# Substitutions in a minibinder against ribonuclease VapC

The target was the bacterial ribonuclease VapC: MICLDTNVVIAVLRGQPVSVLDQFKRELPRGELALSVIALSELRYGVANNARREENAERLEVFLHAPITVLPFDTDDAEEAGEIRAALKQAGAMIGAYDILIAAQARRRSALLVTANVGEFSRVPGLRLADWSASWTWEQRTRRDRATARPGAETRDPQGFFLR

The starting minibinder was: DEEEQKKRVKILKKLIRLLKKEIEELEDSEDYEGLEFLLIMFAEYYKISISDPPLSKILNDFLEYYKKNDPDIYDYIMDFGEDFFQ

Folding the sequences together gives this model.
């Protein structure tokens, strides 16, 4: 199971960065993709709060009805989230409340969580992570492009996550 | 079952509308990024719908429209989605 976070889905819908879109193209036919219902709520907010609401809603619906599993948040997820929150508090390494819920869903399912926010999610013990924005070659452009495309800089604009 | 097919038809029609809009806008922007997402979705929906004639007809009619009316766009679509024919 490969679980996508909110910003990865935004990148796919925009077609940027190309490395994320290429990974999505490769993985989609394999039928192992999942999306947290928490991440879906953030995507729904982004659509609702956007000037191109109708078009962006249609793009999201096209995405959601492909062979992508939407993960519910159940009582086992709630237990896992409580354990994660307690561990992070004790370590002095707290992360965002929604990120805790997403991490709980991924960790208890032994899923690979795909995110550009590795700095935050790496604080969660036993969480498997990948960064599809870092999957392309490093020789000539990788260090420079990473410096200009920092994950934190692109993670908090739900109004602009579709075609602007 | 019958309701599930109606739902899939609605999704495919949305995909076709979005594809046509993005293709029409190519002349203004020359930006293929929004179109490439939709072509990835088209390829996936084509694969999962090939054995369901009401669904496959929607997708084939889209391809036949461009084959007849804009061969350059048709060639781009076929080149991008070369995995359609595996």

All structures and binding changes described here were computed, not observed in experiments.

## I11D and F80L

In the starting binder, I11 of helix 1 lay against target E61 and H65, and F80 of helix 4 made a backbone hydrogen bond to target K25. With I11D and F80L, predicted binding weakened sharply, and the starting sequence remained the working design. The variant could not be placed reliably. An aspartate beside target E61 may have been repelled, although F80L could have contributed.

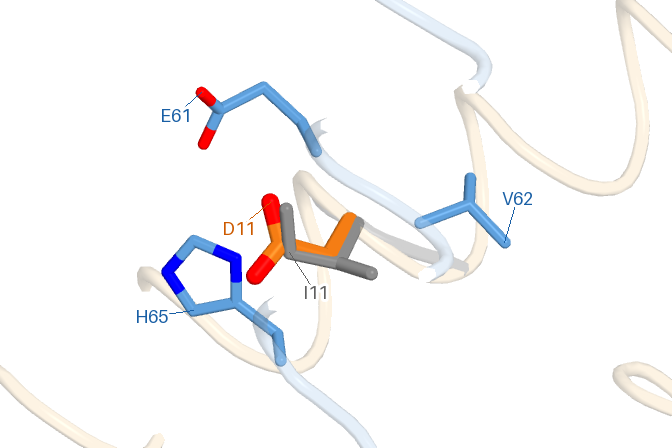
I11D near target E61, V62 and H65, overlaid on the earlier pose, with the old side chain gray, the new one orange and target residues blue. Each close-up shows one of several predicted models, with close polar atoms joined by dashes; the description keeps to bonds found in a majority of the models.

## F37Y and L38F

In binder helix 2, F37 sat among target V12, L13, F24 and F63, while L38 grazed target R59. If F37Y and L38F were made together, binding would probably be compromised, so the pair was dropped. Y37 lost target F24, F38 pressed against R59, and binder G34 lost its hydrogen bond to that arginine. The added bulk at position 38 may have displaced the helix.

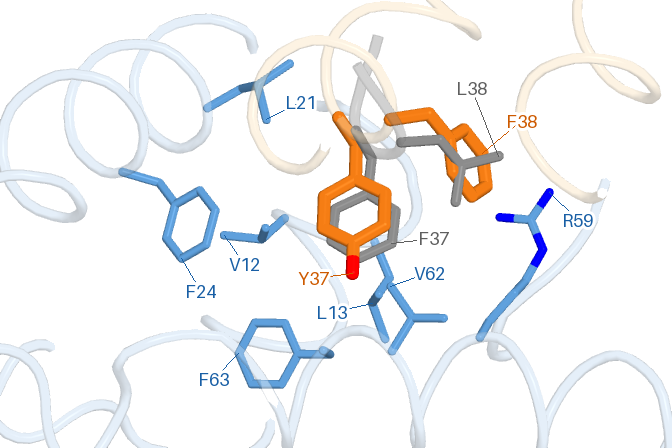
F37Y and L38F with target V12, L13, F24, R59 and F63.

## F37I and Y45M

Binder F37 occupied that hydrophobic patch, while Y45, farther along helix 2, touched target H65 and hydrogen-bonded to the backbone of V62, H65 and A66. The predicted effect of F37I and Y45M was strongly negative, and neither was kept. I37 no longer reached target F63, and M45, lacking a hydroxyl, made no lasting contact. Either loss could have loosened the helix.

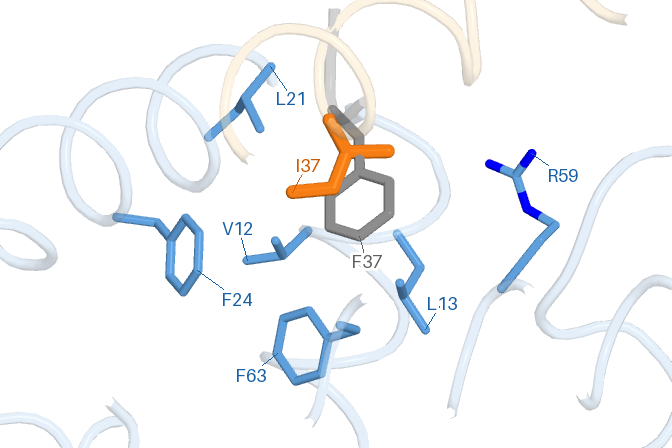
F37I with target V12, L13, F24 and F63.

## K7E and E33S

K7 in binder helix 1 rested against target H65, and E33 in helix 2 touched and hydrogen-bonded to target Q16. With K7E and E33S, predicted binding improved, and this variant became the working design. S33 kept Q16 and added a hydrogen bond to the backbone of target R14, perhaps because a short side chain fitted closer to the target. E7 landed near the like-charged target E61, making serine the more plausible, though unproven, contributor.

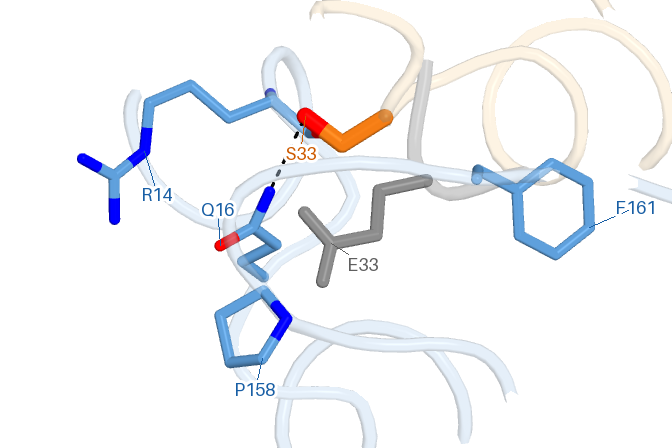
E33S with target R14 and Q16, the earlier binder overlaid on the variant's pose.

## E27V, G34Q and Y76L

Binder E27 in helix 1 had no regular partner, G34 in helix 2 made a backbone hydrogen bond to target R59, and Y76 in helix 4 brushed target R146. If E27V, G34Q and Y76L were made, binding would probably suffer, and they were set aside. Q34 retained the bond and reached target R164, while V27 and L76 made no lasting contact. The binder moved, but the contacts offered no clear cause.

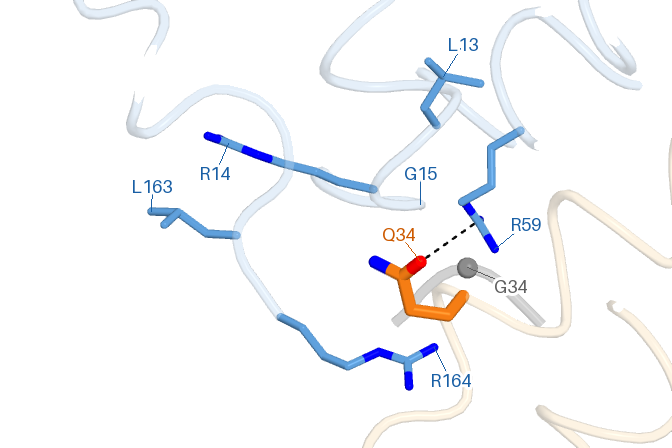
G34Q with target R59, L163 and R164.

## D28W and Y32V

Neither D28 in binder helix 1 nor Y32 in helix 2 contacted the target consistently. The computed effect of D28W and Y32V was a large loss, and both were discarded. V32 only skimmed target R14 and R144, and W28 found no partner. Binder K14 drew away from target E61, and S33 lay less closely against target Q16, suggesting a disturbance where the two helices joined.

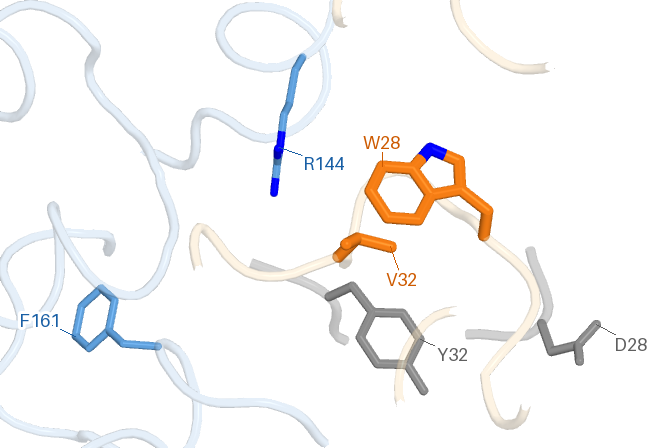
Y32V and D28W with target R144 and F161.

## E22Q and F80W

E22 in binder helix 1 formed a salt bridge with target R59 while lying near the like-charged E55. Binder F80 leaned on target K25 and bonded to it through the backbone. With E22Q and F80W, predicted binding weakened, leaving the working design unchanged. W80 preserved both interactions, but neutral Q22 gave up the salt bridge, which may have cost more than relieving the repulsion gained.

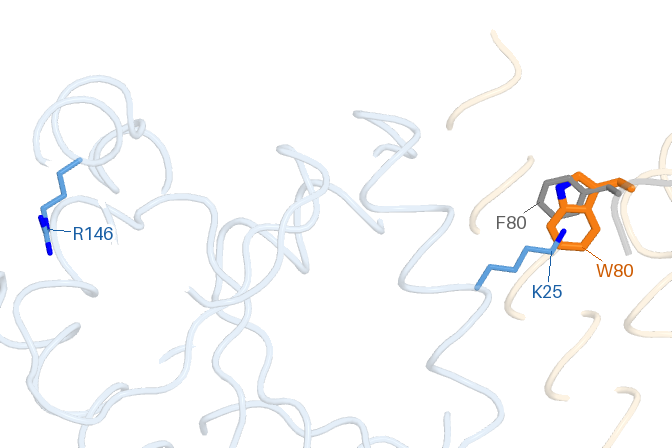
F80W with target K25 and R146.

## E25K, Y74F and M78N

E25 in binder helix 1 and Y74 and M78 in helix 4 had no persistent target partners. If E25K, Y74F and M78N were made, binding would probably be about the same, and they were not adopted. K25 of the binder formed a salt bridge with target E55 but approached the positive R52, so attraction and repulsion may have cancelled. F74 and N78 remained unengaged.

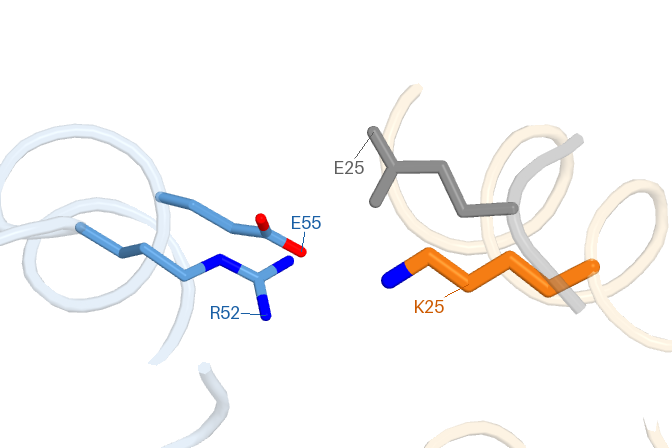
E25K with target R52 and E55.

## Y74F and E82R

Binder Y74 and E82, both in helix 4, made no regular contact with the target. The predicted effect of Y74F and E82R was neutral, and the working design stood. Neither replacement found a partner, which probably explained why even a charge reversal was tolerated. Binder K47 lost its hydrogen bond to the backbone of target P29 without evident cost.

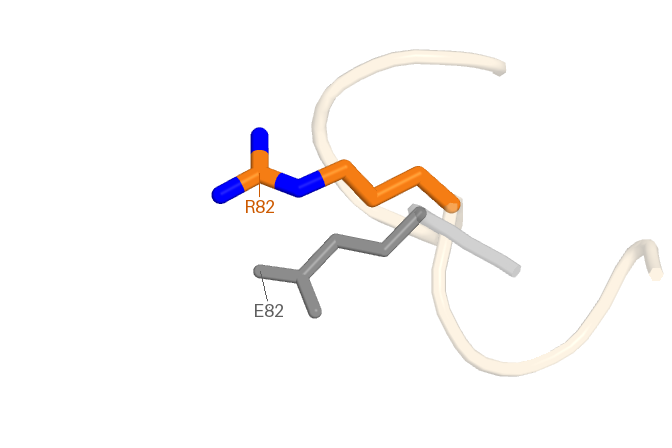
E82R, with the earlier binder overlaid on the variant's pose and no target residue near enough to draw.

## I77R and F84L

In binder helix 4, I77 had no stable target contact, while F84 rested on target P29. With I77R and F84L, predicted binding fell steeply, and both were rejected. L84 met target K25 instead of P29, and R77 found no partner. Losing an aromatic ring against proline may have mattered, or arginine may have disrupted the binder's own packing.

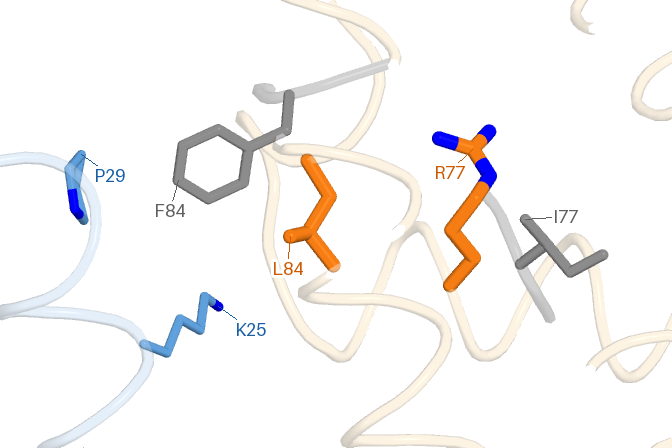
F84L and I77R with target K25 and P29.

## I11Q, I40L and M41F

Binder I11 now touched target E61, V62 and H65. In helix 2, I40 met target L21, F24 and K25, and M41 nestled among F24, L28, V62, F63 and A66. If I11Q, I40L and M41F were made, binding would probably be severely compromised, so none was retained. No dependable placement emerged. Altering three packed side chains together may have spoiled the fit, but their shares could not be separated.

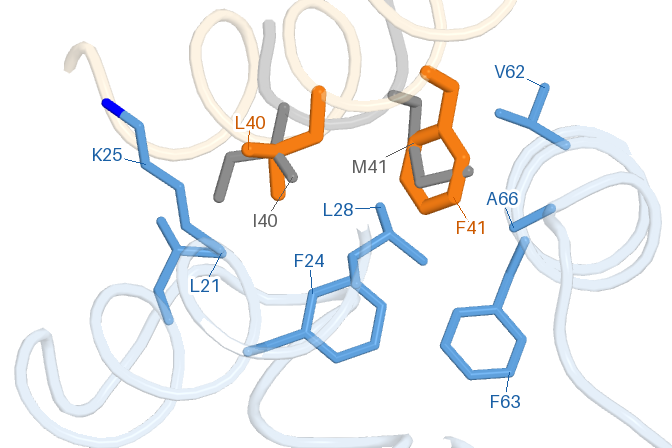
M41F and I40L with target L21, F24, L28, V62 and F63.

## L18E, E36R and M41A

L18 in binder helix 1 lay along target E58 and R59. In helix 2, E36 grazed target L21, and M41 filled its hydrophobic site. The predicted effect of L18E, E36R and M41A was strongly negative, and the variant was abandoned. Its position on the target was uncertain. Alanine probably left a cavity, and glutamate may have been repelled by target E58.

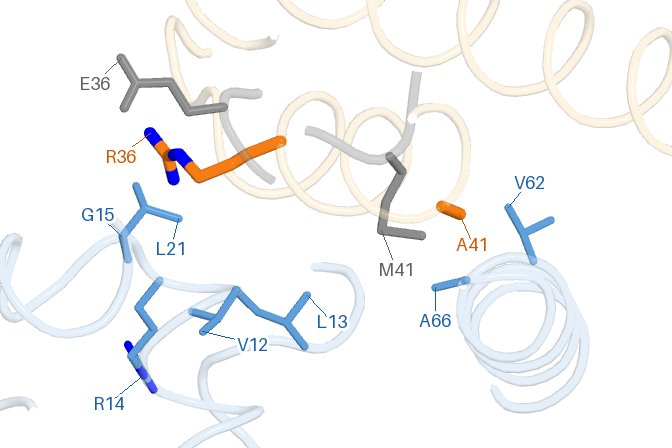
E36R and M41A with target R14, L21, V62 and A66.

## I11H, M41F and D79E

Binder I11 and M41 held the contacts described above, while D79 in helix 4 had no regular partner. With I11H, M41F and D79E, predicted binding weakened, and none was carried forward. F41 reached all of methionine's partners and E79 stayed unengaged, but H11 kept only target H65, losing E61 and V62. Every variant with a polar residue at position 11 had fared worse, suggesting a preference for hydrophobic packing there.

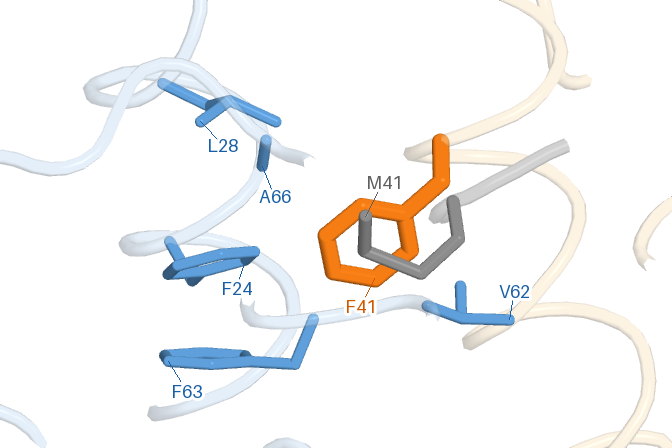
M41F with target F24, L28, V62, F63 and A66.

## S33W and D75E

Binder S33 hydrogen-bonded to target Q16 and the backbone of R14, while D75 in helix 4 made no lasting contact. If S33W and D75E were made, binding would probably be impaired, so the working design was retained. W33 lay against target G15 and Q16 but formed neither hydrogen bond, and E75 gained nothing. A small polar group apparently suited this site better than a large ring.

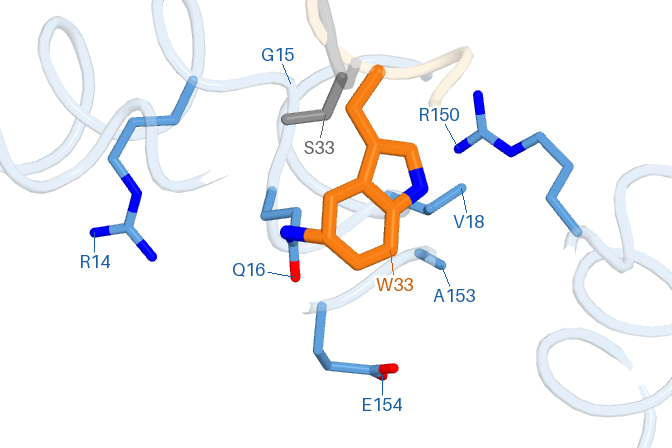
S33W with target R14, G15 and Q16, the earlier binder overlaid on the variant's pose.

## E36H and K47Y

In binder helix 2, E36 lightly touched target L21, and K47 hydrogen-bonded to the backbone of target P29. The computed effect of E36H and K47Y was neutral, and they were not kept. H36 settled against L21, while Y47 had no consistent partner. The new packing may have offset the lost bond, or that bond may simply have mattered little.

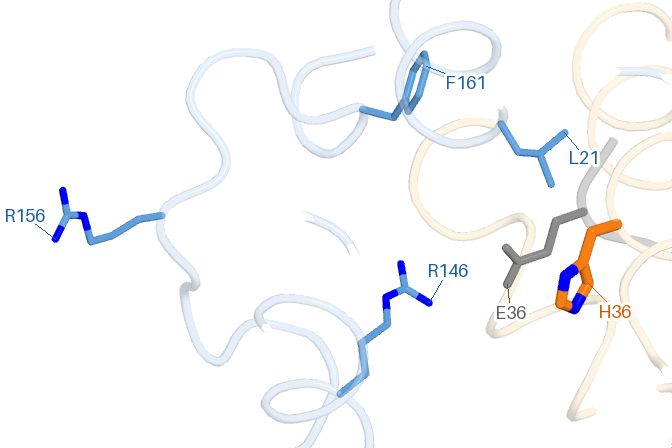
E36H with target L21, R146, R156 and F161.

## E44I and Y74F

E44 in binder helix 2 lay against target L28 and P67, while binder Y74 had no regular partner. With E44I and Y74F, predicted binding improved, giving a new working design. I44 kept both contacts and added target P29, although binder F37 lost target F24 and M41 lost F63. F74 remained unengaged and had appeared in two neutral variants, so the likelier cause was replacing a charge with a hydrocarbon amid nonpolar residues.

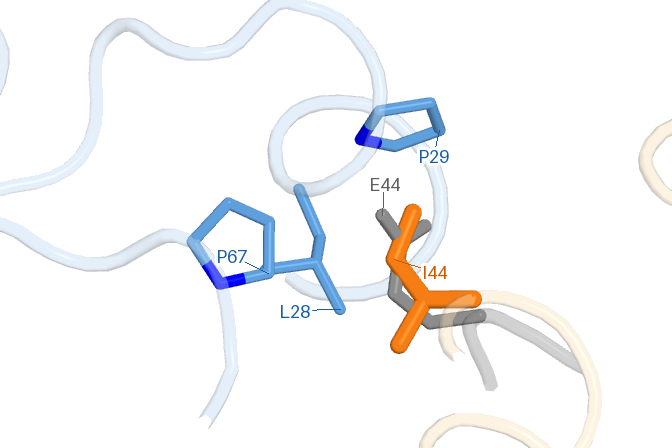
E44I with target L28, P29 and P67.

## F37Y, K67Q and D72E

Binder F37 now touched target V12, L13, R59 and F63, while K67 in helix 3 and D72 in helix 4 lacked stable partners. If F37Y, K67Q and D72E were made, binding would probably be improved, and all three were carried forward. Y37 kept those contacts and added hydrogen bonds to the backbone of target R59 and F63. Q67 bonded to the backbone of target A153 and R156 and touched P158, while E72 stayed unengaged. Binder F42, A43 and Y46 also met target F161.

Either set of new bonds could have helped. F37Y had fared worse alongside L38F in an earlier background, so its value probably depended on its surroundings.

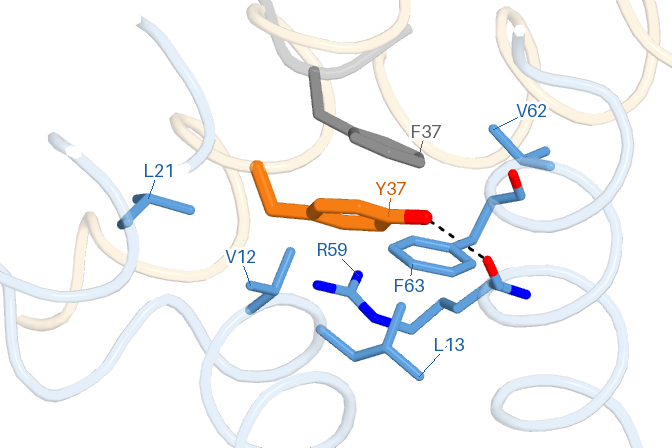
F37Y with target V12, L13, R59 and F63.

## The final design

The best design overall combined K7E, E33S, F37Y, E44I, K67Q, D72E and Y74F. It had a confidently modelled interface and far better predicted binding than the start.

Its sequence was: DEEEQKERVKILKKLIRLLKKEIEELEDSEDYSGLEYLLIMFAIYYKISISDPPLSKILNDFLEYYQKNDPEIFDYIMDFGEDFFQ

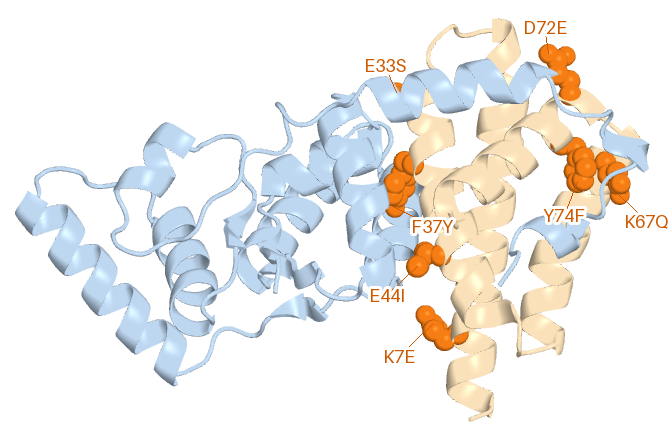
The final complex, with the target pale blue, the binder pale orange and side chains differing from the start as orange spheres.

## What the predictions favored

The predictions favored a largely hydrophobic face on binder helix 2: an aromatic ring at 37 near target V12, L13 and F63, I40 and M41 against target F24, and isoleucine at 44 against target L28, P29 and P67. Hydrogen bonds to the target backbone complemented this packing, from a small serine at 33, tyrosines at 37 and 45, and glutamine at 67.

On binder helix 1, the preferred designs kept hydrophobic I11 and L18, with K14, R17 and K21 opposite target E61, E58 and E55. Binder F80 and F84 covered target K25 and P29. In the final model, nonpolar binder residues including F42, Y46, L63, F74 and M78 also gathered around target P158, F161 and F162.

The predictions disfavored variants with polar residues at binder position 11, charge at 18 or 77, bulk at 33, 34 or 38, or shrinkage at 32, 41, 45 or 84. Because substitutions always came in groups, each preference remained an inference.